Biochemist: The target is a bacterial DUF1330 domain-containing protein.

Target sequence: MTAYLIVNYDVDNPELYGEYQQGAGPALKIGTDCKLLVLDGDSTQVEGEGAGKQTVVLEFESMEKAKEIYESGEYQAVVGKRHDATSKHFAVLVNGFG

Starting minibinder: SLKKYLAEGFYFLGQLFFILGAEGEDAEELEKEVYEKIKEIKEKIEEEKEELSKEEIKKFVRELIKSVEKLEKKGLDLKESKSILEKILNQ

All structures and binding effects here are predictions, not experimental findings.

What's the binding verdict on A7I?

Structural biologist: A7, in the binder's first helix, grazes target P14 and E15. The prediction is unfavorable: much weaker binding, with no reliable pose. A bulky, beta-branched side chain may fit poorly here. The starting design remains the incumbent.

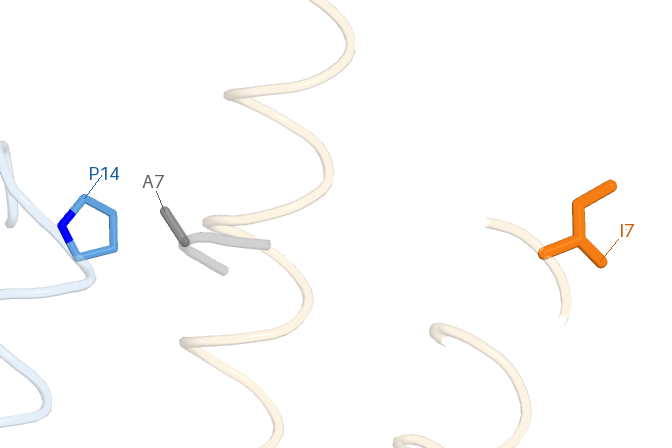
A7I overlaid on the earlier pose near target P14, with the old side chain gray, the new orange and the target blue. In every panel, a dashed line is a polar contact in that particular model; the text counts only contacts that most of the models share.

Biochemist: Is binding lower or higher after E63R?

Structural biologist: E63, in binder helix 3, has no lasting target contact. Predicted binding is higher, making this variant the incumbent. Arginine packs against target E15 and forms salt bridges with E15 and E19, while binder F60 also reaches E15. Positive charge probably complements this acidic patch.

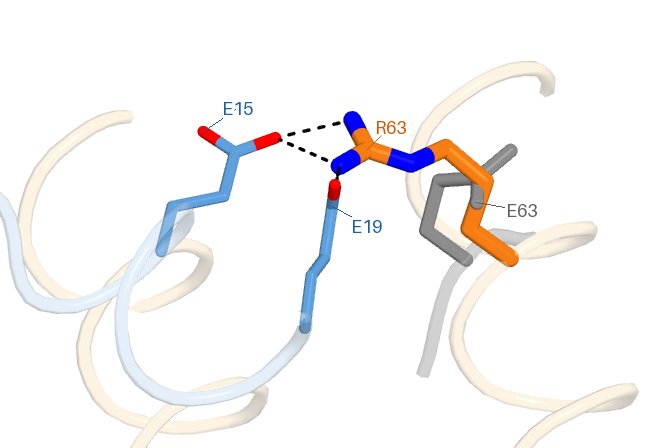
E63R with target E15 and E19.

Biochemist: Which way does F17H with F18Q shift affinity?

Structural biologist: In helix 1, F17 rests on target Q22, and F18 on target Q21, A24, G25, I30, L39 and V56. Predicted affinity drops sharply, and no dependable pose emerges. The polar replacements probably sacrifice hydrophobic packing, though their effects can't be separated.

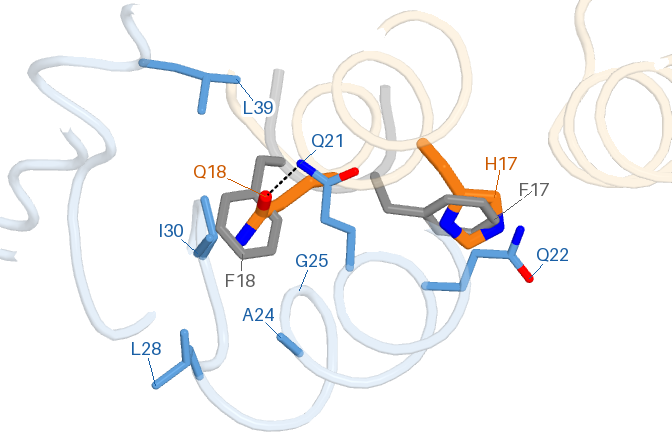
F17H and F18Q with target Q21, Q22, I30 and L39.

Biochemist: How does the Q15T variant bind compared with the incumbent?

Structural biologist: Q15, in helix 1, hydrogen-bonds to target Q21 and Q54 and touches L39. Modelled binding is about the same, so glutamine stays. Threonine keeps only the Q21 bonds; a new backbone hydrogen bond between binder Y11 and target Q21 may help compensate.

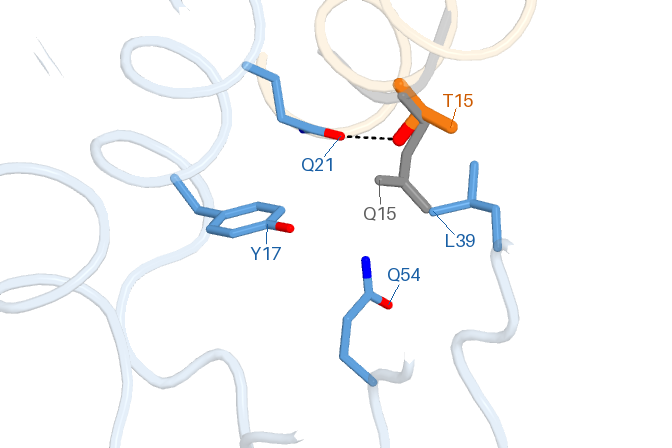
Q15T with target Y17, Q21, L39 and Q54.

Biochemist: Is the variant with Y11F, G14Y and A22S a stronger binder?

Structural biologist: Along helix 1, Y11 contacts target V11, P14 and Y17 and hydrogen-bonds to Q54; G14 skims target G18 and Q21; A22 meets target L36. No, it is predicted to be far weaker, without a trustworthy pose. Tyrosine may be too large for glycine's space, but any of the replacements could contribute.

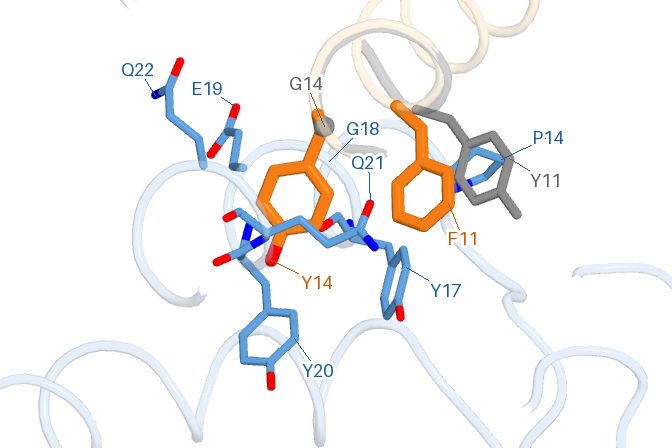
Y11F and G14Y overlaid on the earlier pose near target P14, Y17, G18 and Q21.

Biochemist: What's the verdict on I19T with G21A?

Structural biologist: Late in helix 1, I19 lies against target L39, and G21 brushes target I30 and G31. No real change is predicted, so neither is kept. Alanine packs against I30 while threonine nearly loses L39, so gain and loss may cancel.

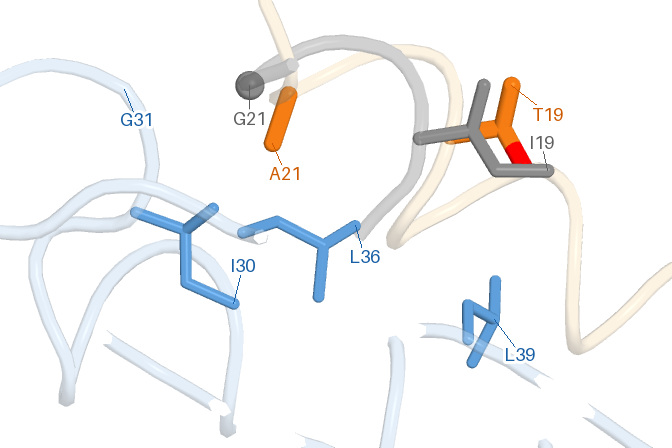
I19T and G21A with target I30, G31, L36 and L39.

Biochemist: Is binding lower or higher after G21T and F60H?

Structural biologist: Binder G21 lightly touches target I30 and G31, and F60, in helix 3, leans on target E15. Computed binding is much lower, and the pose is uncertain. Threonine might crowd the interface, or histidine might disturb the binder's own packing.

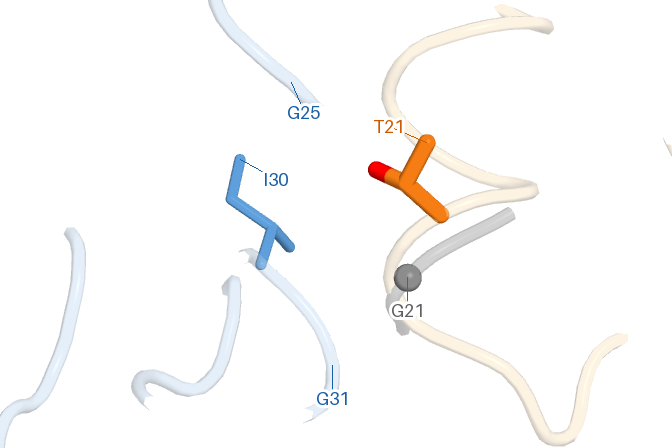
G21T with target G25, I30 and G31.

Biochemist: In which direction does G21A with G24E move affinity?

Structural biologist: Binder G21 has those same light contacts, and G24, in the following loop, has no steady partner. Upward, the predictions say, and both are carried forward. Alanine again meets target I30, while glutamate just grazes target L36. The added methyl may pay off with binder I19 intact, although G24E could also contribute.

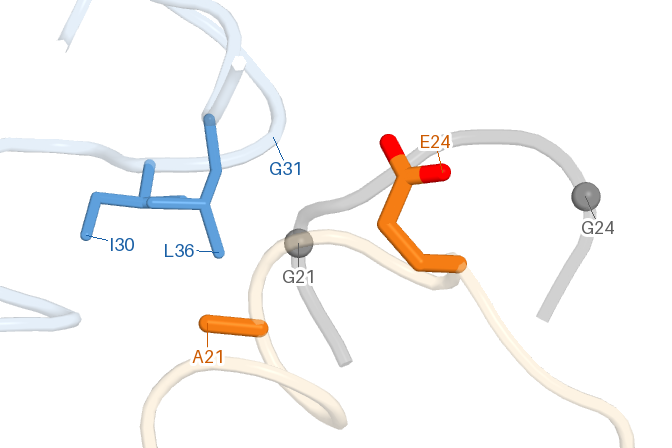
G21A and G24E with target I30, G31 and L36.

Biochemist: How does the variant with Q15D, I38V and R63E compare?

Structural biologist: Binder Q15 bonds to target Q21 and Q54, R63 pairs with target E15, and I38, in helix 2, has no stable target contact. It is expected to bind far more weakly. Aspartate loses the Q54 bond, valine stays unengaged, and glutamate puts negative charge beside E15. Repulsion plausibly contributes, given the earlier E63R result.

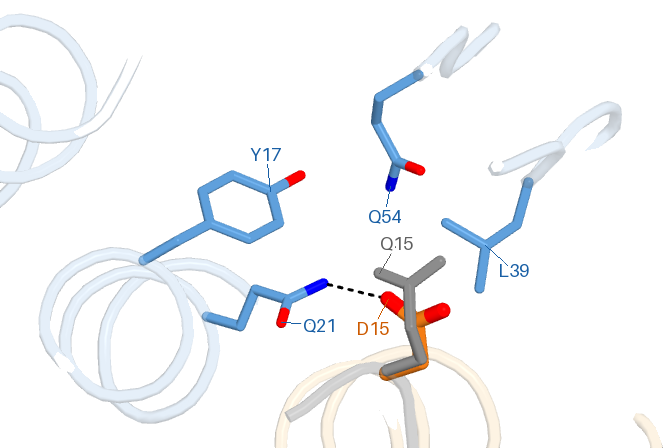
Q15D with target Y17, Q21, L39 and Q54.

Biochemist: Do Y5F, A7M and E80K make a stronger binder?

Structural biologist: Binder A7 hardly reaches target P14; Y5 in helix 1 and E80 in helix 4 lack steady target contacts. Yes, stronger by prediction, and this becomes the incumbent. Only methionine gains contact, settling against P14. Its flexible, unbranched chain may fit where isoleucine apparently doesn't, though its effect isn't isolated.

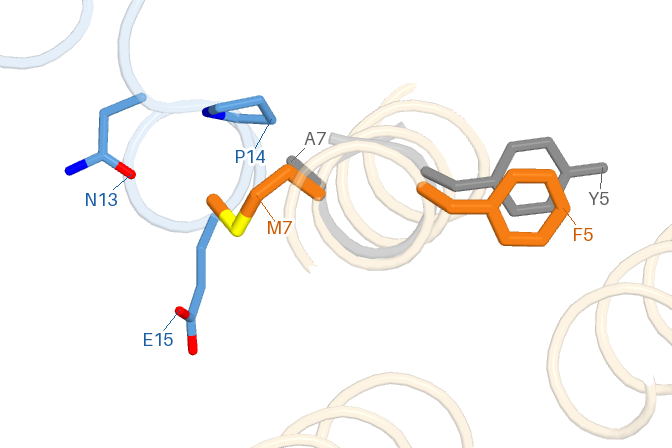
A7M and Y5F with target N13, P14 and E15.

Biochemist: What's the verdict on G9I?

Structural biologist: G9, in helix 1, has no regular target partner. Predicted binding is essentially unchanged, so the incumbent stands. Isoleucine finds no partner either, which may explain the indifference, although binder K70 regains a hydrogen bond to target Q22.

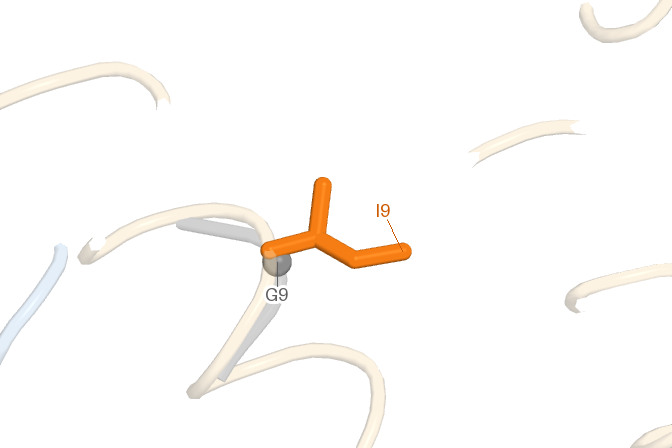
G9I, with no target residue close enough to draw.

Biochemist: Is binding lower or higher after E8F, G9I and E23G?

Structural biologist: E8 and G9 in helix 1, and E23 in the next loop, make no persistent target contacts. Modelled binding is higher, and all three join the incumbent. The new residues make none either, so contacts don't explain the gain.

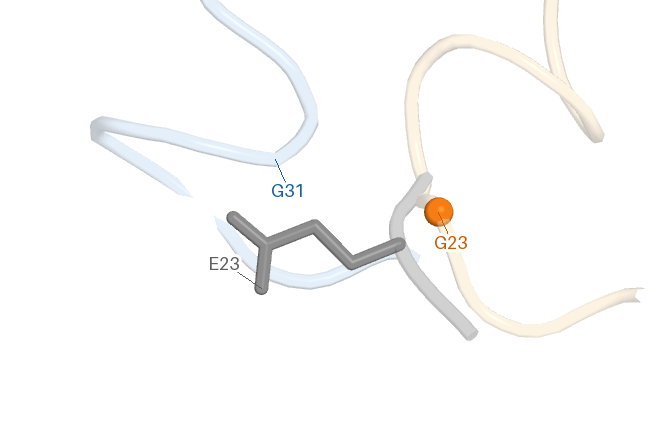
E23G with target G31.

Biochemist: Which way do M7L, F17N and R63N shift affinity?

Structural biologist: Binder M7 touches target P14, F17 covers target Q21 and Q22, and R63 forms a salt bridge with target E15. Expected affinity falls steeply, with no convincing pose. Losing an aromatic surface and a charge pair together is a plausible cause.

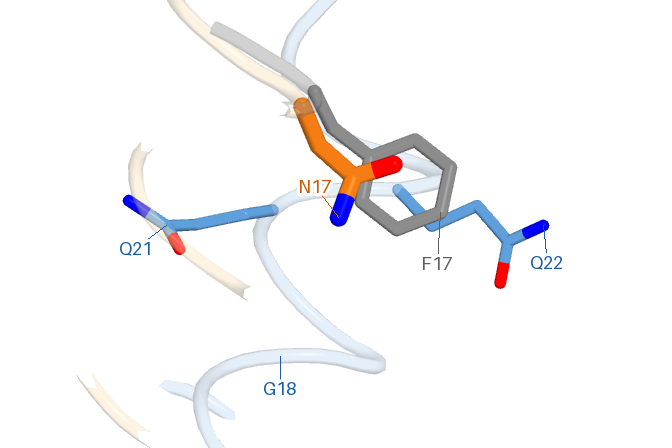
F17N with target G18, Q21 and Q22.

Biochemist: How does the variant with G14Q, Q15H and A21L bind relative to the incumbent?

Structural biologist: Binder G14 skims target G18 and Q21, Q15 bonds to target Q21 and Q54, and A21 meets target I30. It is predicted to bind much more weakly and can't be placed reliably. Larger side chains may hold the helix away from the target.

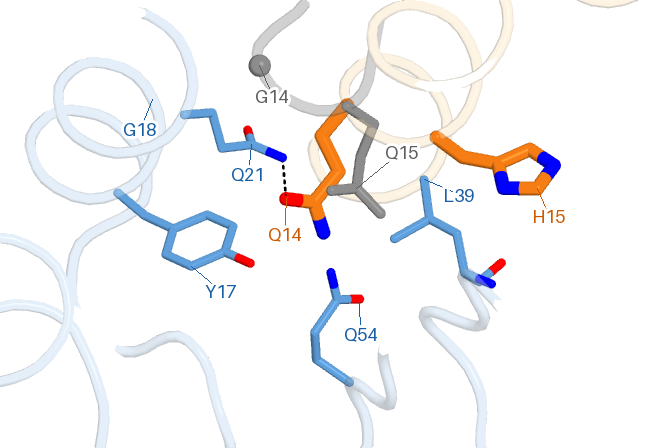
G14Q and Q15H with target G18, Q21, L39 and Q54.

Biochemist: Is the F18V variant a stronger binder?

Structural biologist: Binder F18 nestles among target Q21, A24, G25, I30 and L39. No, computed binding is far weaker. Valine keeps Q21 and L39 and adds target L36, but loses A24, G25 and I30. It is probably too small to fill the ring's space, so hydrophobicity alone seems insufficient.

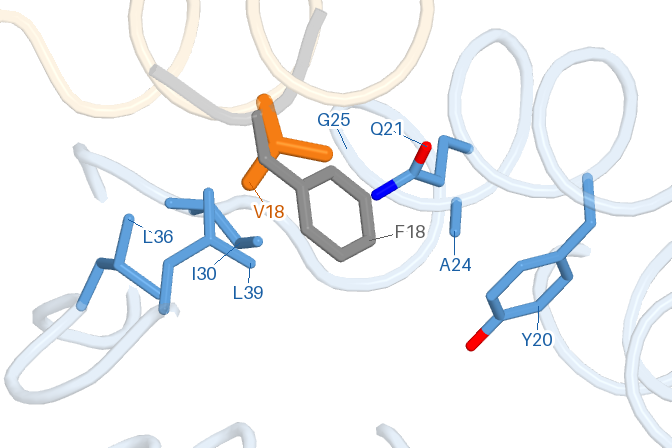
F18V with target Q21, A24, G25, I30, L36 and L39.

Biochemist: What's the verdict on F10V, Y11F and I19M?

Structural biologist: In helix 1, F10 contacts target P14 and E15, Y11 touches target V11 and P14 and bonds to Q54, and I19 meets target L39. Unfavorable: predicted binding is weaker. Those packing partners remain, and phenylalanine adds target Y17 and G41, but it lacks the hydroxyl that bonds to Q54. That loss may matter, as may the other replacements.

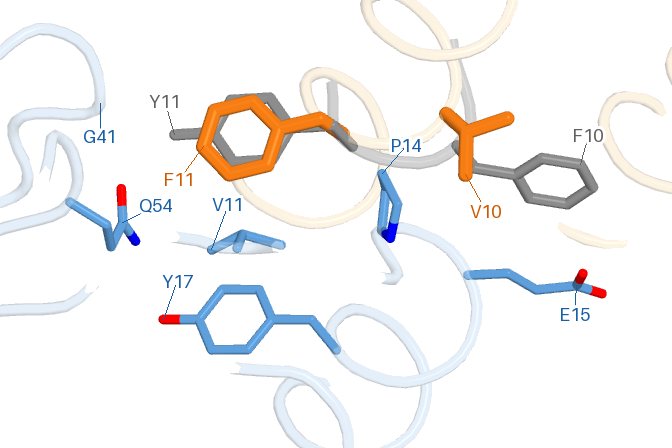
F10V and Y11F with target P14, E15, Y17, G41 and Q54.

Biochemist: Is binding lower or higher after M7F, A21F and R63E?

Structural biologist: Binder M7, A21 and R63 engage target P14, I30 and E15, respectively. Predicted binding is much lower. The rings reach further, F7 adding target D12 and F21 adding target Q22, G25 and P26. However, like charges replace the salt bridge, and repulsion or crowding may outweigh the extra packing.

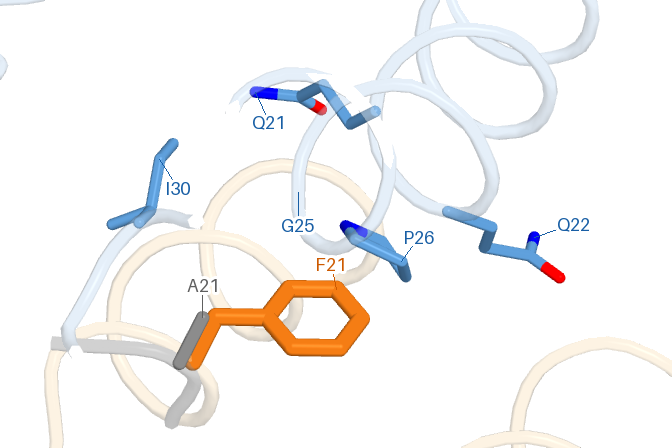
A21F with target Q21, Q22, G25, P26 and I30.

Biochemist: Which design is best overall?

Structural biologist: The incumbent carrying Y5F, A7M, E8F, G9I, G21A, E23G, G24E, E63R and E80K, which is predicted to bind far better than the start, in a confidently modelled pose.

Final sequence: SLKKFLMFIFYFLGQLFFILAAGEEDAEELEKEVYEKIKEIKEKIEEEKEELSKEEIKKFVRRLIKSVEKLEKKGLDLKKSKSILEKILNQ

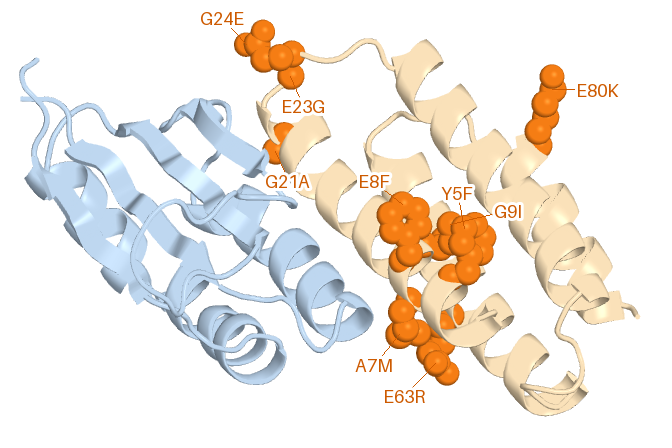
The final complex, with the target pale blue, the binder pale orange and side chains differing from the start as orange spheres.

Biochemist: What does this target want from a binder?

Structural biologist: The predictions favor an interface carried by helix 1. Binder F18 supplies a large ring between target A24, G25, I30 and L39, supported by aromatic binder residues F10 and F17. Binder Y11 and Q15 provide hydrogen bonds around target Q54 and Q21, though threonine is tolerated at 15. On helix 3, positive charge at 63 suits target E15.

With less certainty, because the replacements come in groups, they favor flexible methionine at binder position 7, glycine at 14, a hydrophobic residue at 19 and small alanines at 21 and 22. They argue against isoleucine at 7, a small or polar residue at 18, negative charge at 63 and probably bulk at 14 or 21.